Target, prefoldin subunit 4 from Chlorophyta: MATSEVNWEDQQHICAFGRFNTRLHEVNAELRAKSKMAEDLEEASNELIITDDDAVQYSVGETFIAVDNDTAETMLEKAADETREEVAKLEKERDELKSAMAELKTKLYGKFGNSINLEED

Starting minibinder, 64 residues: MKRRLRVYESEIEGDSAEELYEKLKEIFGDYITEENKEDLLEQFESADAKDMKVSRYAEIEVNN

Modelled complex:
Amino acid sequence: MATSEVNWEDQQHICAFGRFNTRLHEVNAELRAKSKMAEDLEEASNELIITDDDAVQYSVGETFIAVDNDTAETMLEKAADETREEVAKLEKERDELKSAMAELKTKLYGKFGNSINLEED
Amino acid sequence: MKRRLRVYESEIEGDSAEELYEKLKEIFGDYITEENKEDLLEQFESADAKDMKVSRYAEIEVNN
């Protein structure tokens, strides 16, 4: 039985799988970082509600800017919302990558069987 | 016992000290005092001005 030869279209599918896998790892790493940020911002907002401080110190490099408690709460809430929106966009991209990679796996393993191994690490 | 929680909020980018300052002014408005403005501009001008980035953090005092 002749093994299927890798033609140009097959090479494009193998390369695309590799690119998607690389991006998937980047997206997963970014998701972990952004999710941690969202959790930290939510924790800070909750602590600000509990604390009696009149103002919050914002550091920008070596400079400190005092912002009143109510405004700081609004800024924290806005930052948390923006971070959660970024997480949602990344989750959508992750799901699209997984779907595209699954389609490529079906094509390539369907044509080549055990003669090919697609790395997903 | 009190401790300080330091929380990252955003990073701003600019190609000059003036650009970075204007972005900070948009965020913080009148909370930026004249002393803050002088400190910020001095800080930004002493750095090499290309692709400048600065992060802002909220610092909140919490009880254990």

The site combines a target hairpin, around Val56 to Asp68, with neighbouring helices bearing Leu41, Ala44, Met75 and Leu76. Binder strand 3 pairs with the hairpin's edge, strand 1 lies against a target helix, and the binder's helices cover the hairpin.

All structures and effects on binding here are computed, not measured. Each trial mutates the incumbent, the best binder so far, and mutations carry forward only where stated.

Q: What follows from p.Leu40Pro in helix 2 and p.Tyr57Phe in strand 3?

A: The predicted effect is strongly negative. No reliable complex emerges. Binder Leu40 originally rests against target Val60 and Thr63, and proline may disrupt its helix, though neither mutation is tested alone.

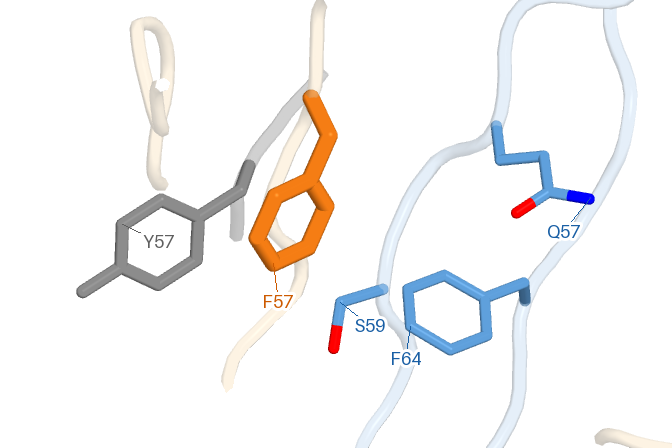
Binder p.Tyr57Phe (old side chain gray, new orange) beside target Gln57, Ser59 and Phe64 (blue). Here and below, any dashes link polar atoms that lie close in one sampled model; the description keeps to bonds found in a majority of the models.

Q: How do loop mutations p.Tyr8Arg and p.Glu9Phe fare with p.Glu61Asp in strand 3?

A: Their predicted effect is negative. Binder Phe9 reaches target Leu41 but cannot keep glutamate's hydrogen bond to target Tyr58. Binder position 8 largely releases target Met37, and position 61 loses its backbone hydrogen bond to target Thr51.

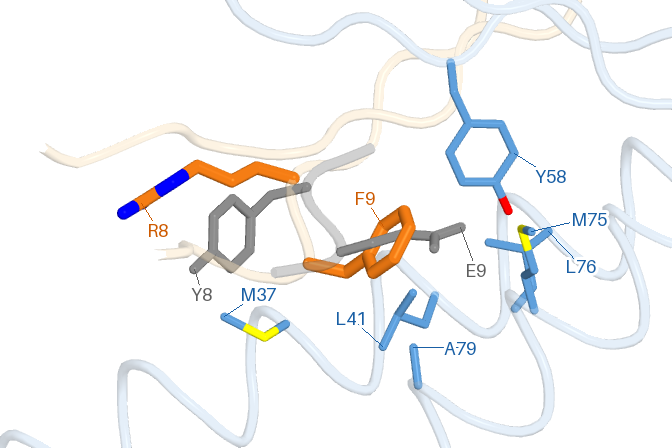
Binder p.Glu9Phe and p.Tyr8Arg with target Met37, Leu41 and Tyr58.

Q: What about p.Asp39Glu in helix 2 and p.Ala58Leu in strand 3?

A: The predicted effect is positive, and both carry forward. Where alanine meets only target Tyr58, binder Leu58 also reaches target Val56 and Leu76, plausibly filling a hydrophobic gap. Binder position 39 remains peripheral, although its contribution cannot be separated.

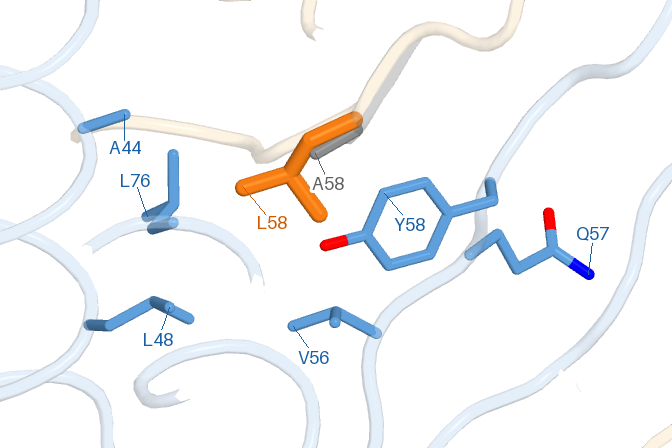
Binder p.Ala58Leu among target Val56, Tyr58 and Leu76.

Q: What do p.Tyr31His in a loop, p.Leu40Tyr and strand 3's p.Glu59Gln do?

A: Together they have a negative predicted effect. Binder His31 lacks tyrosine's hydrogen bonds to target Asp68 and Thr71, and binder Tyr40 loses leucine's contact with target Val60. Binder Gln59 preserves strand pairing but drops a hydrogen bond to target Ser59.

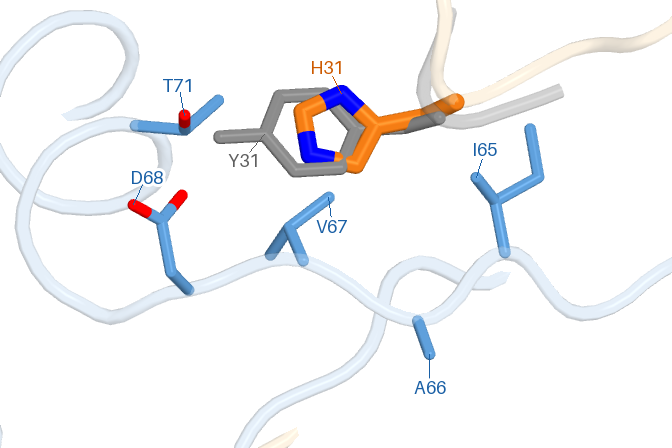
Binder p.Tyr31His near target Val67, Asp68 and Thr71.

Q: And p.Tyr8Ala with p.Arg56Gly and p.Glu59Ile in strand 3?

A: The predicted effect is positive, giving a new incumbent. Binder Ile59 keeps its backbone pairing with target Gln57 and lies against target Ser59 and Phe64, as may suit a nonpolar, strand-favoring residue. Binder Gly56 gains a backbone hydrogen bond to target Tyr58. Binder Ala8 leaves target Met37, while binder Ser10 takes over from Glu9 in bonding to target Tyr58.

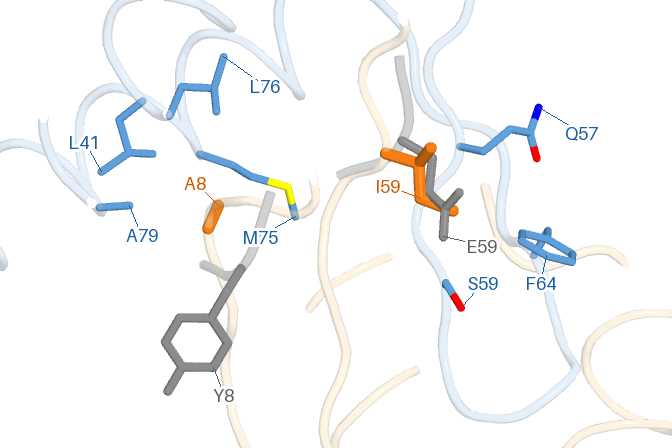
Binder p.Glu59Ile and p.Tyr8Ala with target Ser59, Phe64 and Leu76.

Q: What comes of p.Val7Asn in strand 1 with p.Gly56Ile?

A: A large negative effect is predicted. Binder Val7 nestles among target Asp40, Leu41, Ala44 and Leu76, whereas asparagine only skims them, perhaps being too polar. Binder Ile56 contacts target Tyr58 and Val60 but loses glycine's backbone hydrogen bond.

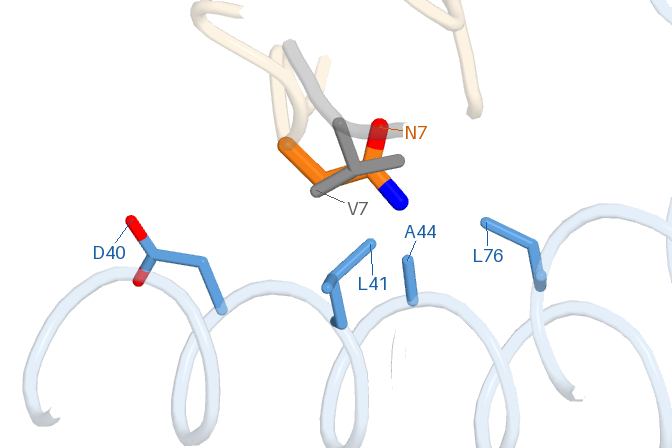
Binder p.Val7Asn facing target Asp40, Leu41, Ala44 and Leu76.

Q: How does loop mutation p.Ile32Trp combine with p.Glu39Asn and p.Leu40Gln?

A: The predicted effect is negative. Binder Gln40 trades nonpolar contact with target Val60 for a hydrogen bond to target Thr63, which binder position 39 no longer grazes. Binder Trp32, despite its bulk, meets just target Ile65, as isoleucine does.

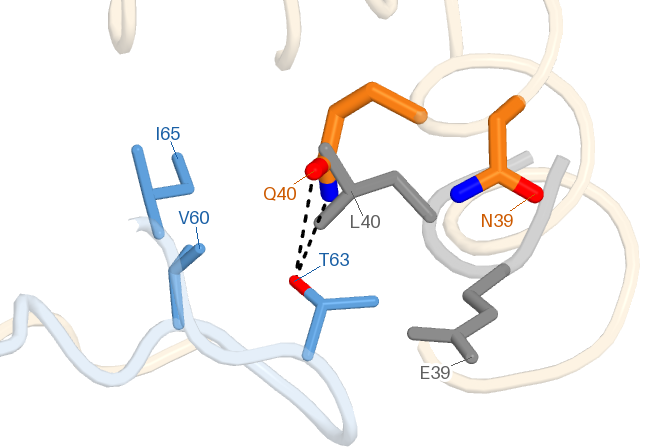
Binder p.Leu40Gln and p.Glu39Asn beside target Val60, Thr63 and Ile65.

Q: What happens with p.Arg3Lys and p.Val7Leu in strand 1, plus loop mutation p.Phe44Met?

A: The predicted effect is sharply negative. Binder Lys3 retains arginine's charge but loses its salt bridge to target Glu43. Binder Leu7 gives up target Asp40 and Leu41, suggesting that shape matters alongside hydrophobicity. Binder Met44 makes no lasting contact.

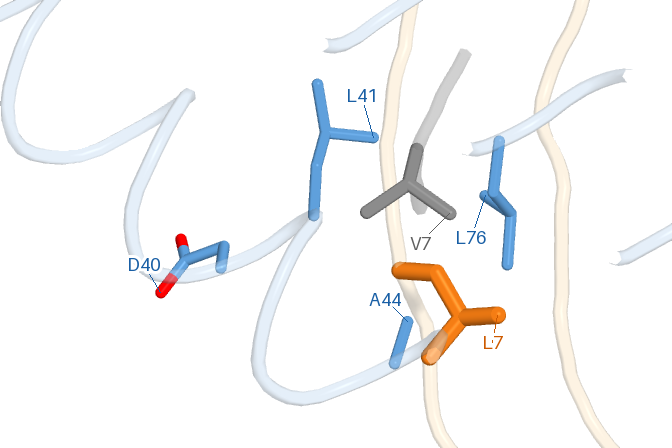
Binder p.Val7Leu with target Asp40, Leu41, Ala44 and Leu76.

Q: What of p.Leu24Phe in helix 1, p.Glu39Gly and p.Leu40Phe?

A: This set has a strongly negative predicted effect. Both phenylalanines keep contact with target Val60, and binder Phe40 adds target Ile65, so these contacts do not explain it. Crowding, or glycine weakening helix 2, might.

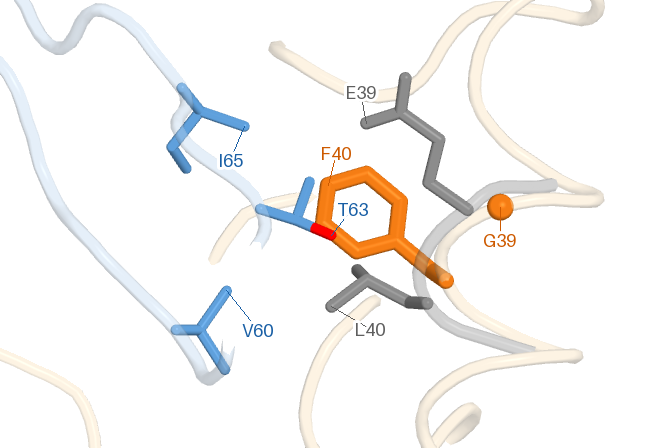
Binder p.Leu40Phe and p.Glu39Gly near target Val60, Thr63 and Ile65.

Q: How do p.Tyr31Trp and strand 3's p.Val54Ile compare with the incumbent?

A: The predicted effect is roughly neutral, and neither is kept. Binder Trp31 holds the hydrogen bond to target Thr71 but not to Asp68. Binder Ile54 settles against target Val60 and Gly61 as binder Leu40 withdraws from that valine, so gains and losses may cancel.

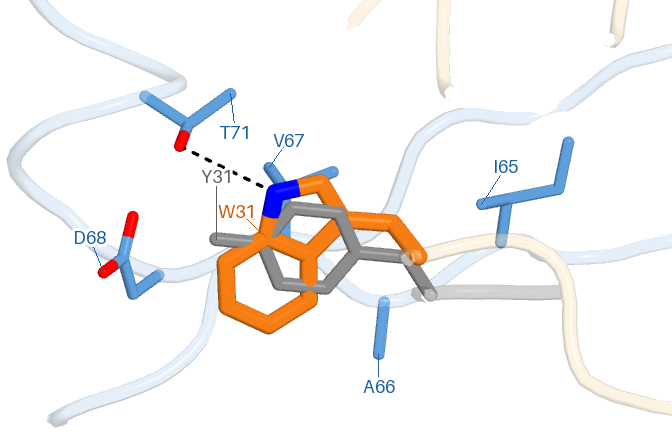
Binder p.Tyr31Trp beside target Val67, Asp68 and Thr71.

Q: What results from p.Phe28Ile in helix 1, p.Tyr31Phe and p.Phe44Gln?

A: A positive effect is predicted, and all three join the incumbent. Binder Ile28 covers the same target residues as phenylalanine: Tyr58, Ile65, Val67 and Met75. Binder Phe31 stays against target Val67 and Asp68 without tyrosine's hydrogen bonds, which thus seem dispensable. Binder Gln44 lies off the interface. New contacts elsewhere, including binder Leu24 with target Tyr58, may reflect a closer fit.

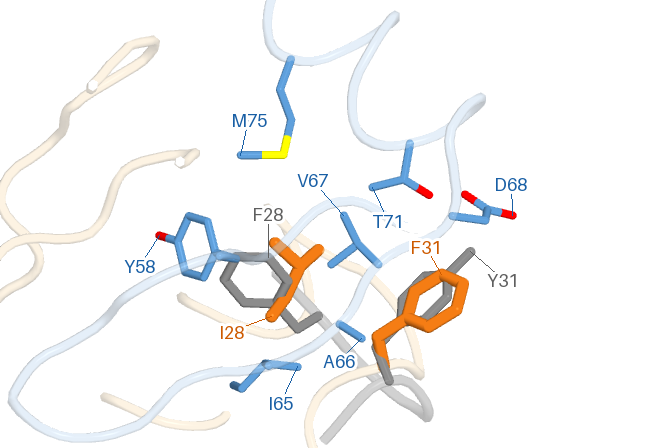
Binder p.Phe28Ile and p.Tyr31Phe with target Tyr58, Ile65, Val67 and Met75.

Q: What do p.Leu58His, p.Glu61Arg and C-terminal p.Asn64Ala bring?

A: Their predicted effect is heavily negative. The binder can no longer be placed reliably. Its Leu58 sits among target Val56, Tyr58, Ala72, Met75 and Leu76, probably poor surroundings for polar histidine. The other two positions have only faint contacts in the incumbent.

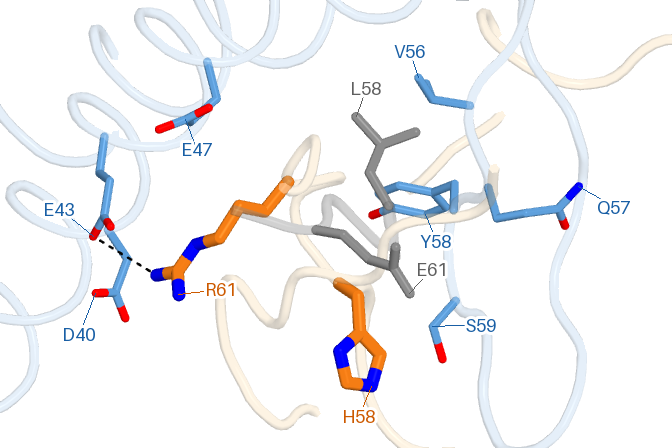
Binder p.Leu58His and p.Glu61Arg with target Glu47, Val56 and Tyr58.

Q: What if helix 2 takes both p.Leu40Gln and p.Gln43His?

A: The predicted effect is strongly negative. Binder Gln40 again abandons target Val60, now for Thr63 and Ile65. At the hairpin's turn, binder Gln43 hydrogen-bonds to target Thr63 and the Glu62 backbone, whereas histidine bonds to the target Gly61 backbone instead.

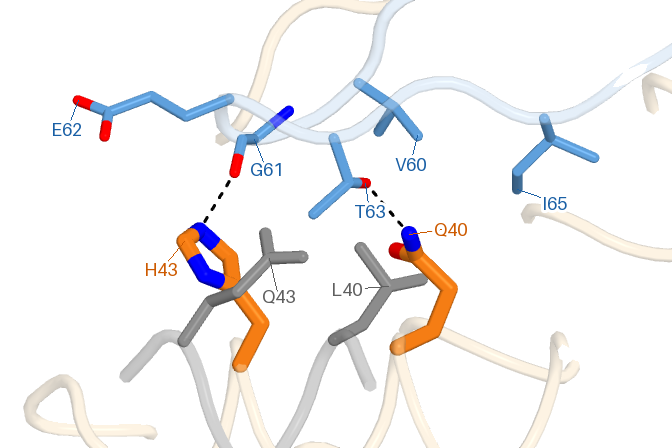
Binder p.Gln43His and p.Leu40Gln near target Val60 to Thr63, with the old binder overlaid on the new pose.

Q: How do p.Leu24Lys and p.Ile27Lys in helix 1 fare alongside p.Tyr57Met?

A: A large negative effect is predicted. Binder Lys24 loses target Tyr58, and binder Lys27 only brushes target Met75, suggesting that charge suits this nonpolar patch poorly. Binder Met57 keeps backbone pairing with target Ser59 but loses tyrosine's other contacts with it.

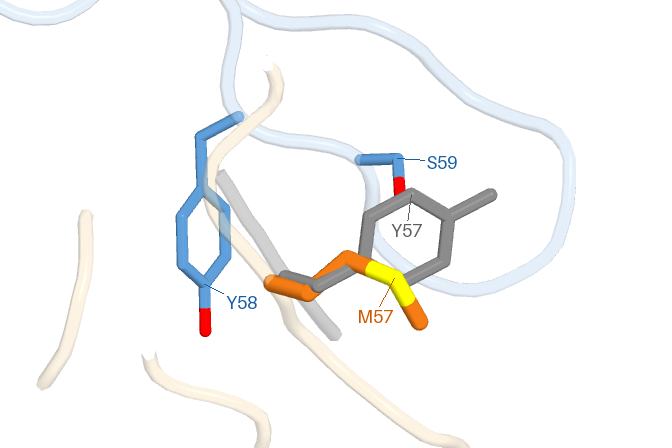
Binder p.Tyr57Met beside target Tyr58 and Ser59.

Q: And p.Val7His, p.Leu40Phe and p.Gly56Glu?

A: The predicted effect is severely negative. No dependable pose remains to explain it. Histidine may not fit valine's niche by target Leu41 and Ala44, but all three mutations add bulk and any could contribute.

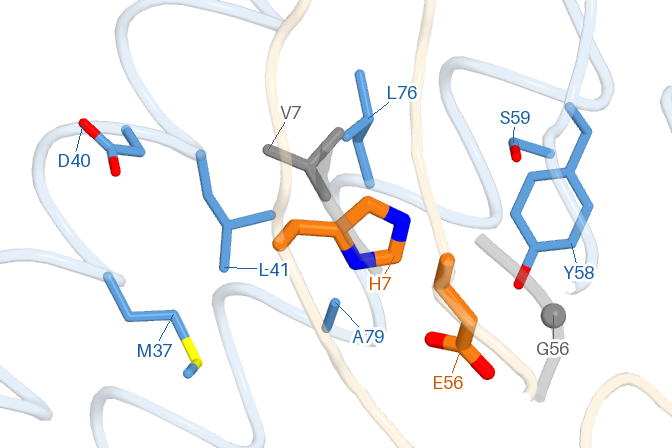
Binder p.Val7His and p.Gly56Glu with target Leu41, Tyr58 and Leu76.

Q: What follows from p.Leu24Met, p.Ile27Met and p.Glu39Ala?

A: The predicted effect is negative. Contact with target Tyr58 passes from binder position 24 to 27, while binder Ala39 stays peripheral. Binder Tyr57 loses a hydrogen bond to target Ser59, a possible contributor.

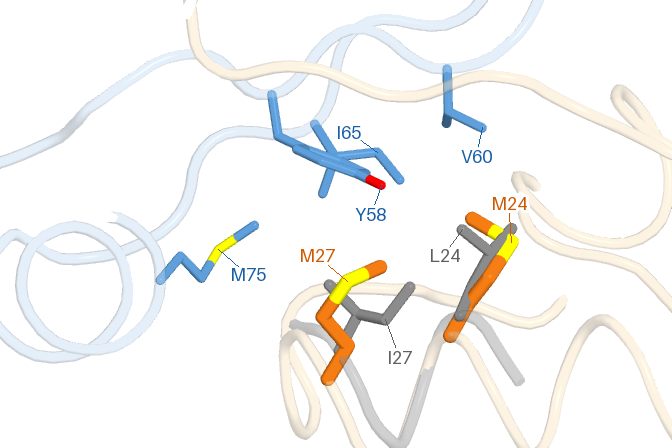
Binder p.Ile27Met and p.Leu24Met near target Tyr58, Val60 and Met75.

Q: What about p.Ala8Ser with p.Ile60Phe in strand 3?

A: The predicted effect is about neutral, so the incumbent stands. Binder Phe60 keeps isoleucine's partners, target Ala44, Glu47, Val56 and Leu76, and adds Leu48 without evident benefit. Binder position 8 remains at the margin.

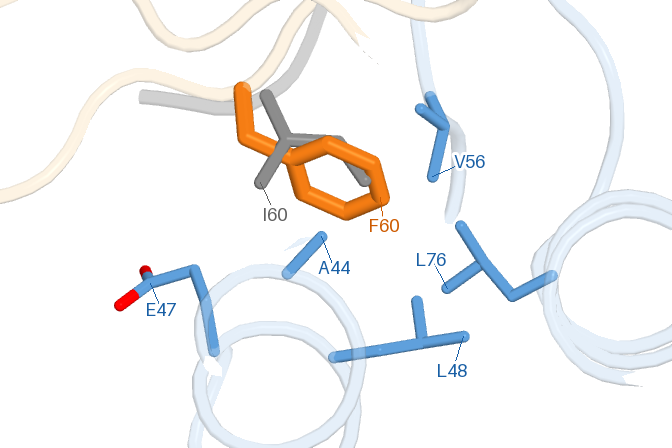
Binder p.Ile60Phe among target Ala44, Leu48, Val56 and Leu76.

The best design overall: MKRRLRVAESEIEGDSAEELYEKLKEIIGDFITEENKEELLEQQESADAKDMKVSGYLIIEVNN

It carries p.Tyr8Ala, p.Phe28Ile, p.Tyr31Phe, p.Asp39Glu, p.Phe44Gln, p.Arg56Gly, p.Ala58Leu and p.Glu59Ile. Relative to the start, their combined predicted effect is strongly positive, and the interface is modelled with confidence.

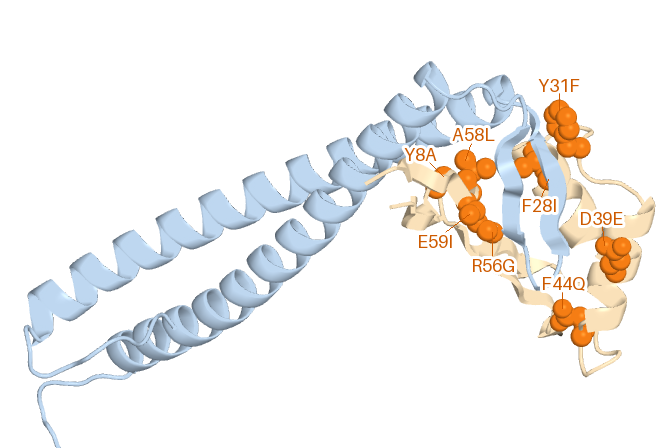
The final complex, target pale blue and binder pale orange, with side chains that differ from the start as orange spheres.

The predictions favor a binder whose positions 57 and 59 pair by backbone with target Ser59 and Gln57. Along that strand, binder Leu58 and Ile60 supply hydrophobic side chains toward target Val56 and Leu76, and binder Ile59 toward target Phe64. They also favor nonpolar cover for the hairpin and target Met75, from binder Leu24, Ile27, Ile28, Phe31 and Leu40, and a compact binder Val7 against the target helices. The favored polar contacts link binder Arg3 to target Glu43, and binder Gln43 to the hairpin's turn.

Because the mutations come in groups, single-position preferences are inferences. With that limit, the predictions disfavor polar or charged residues at binder positions 7, 24, 27 and 58, extra bulk at 7 and 56, and replacing binder Leu40, since every trial that changes it has a negative predicted effect.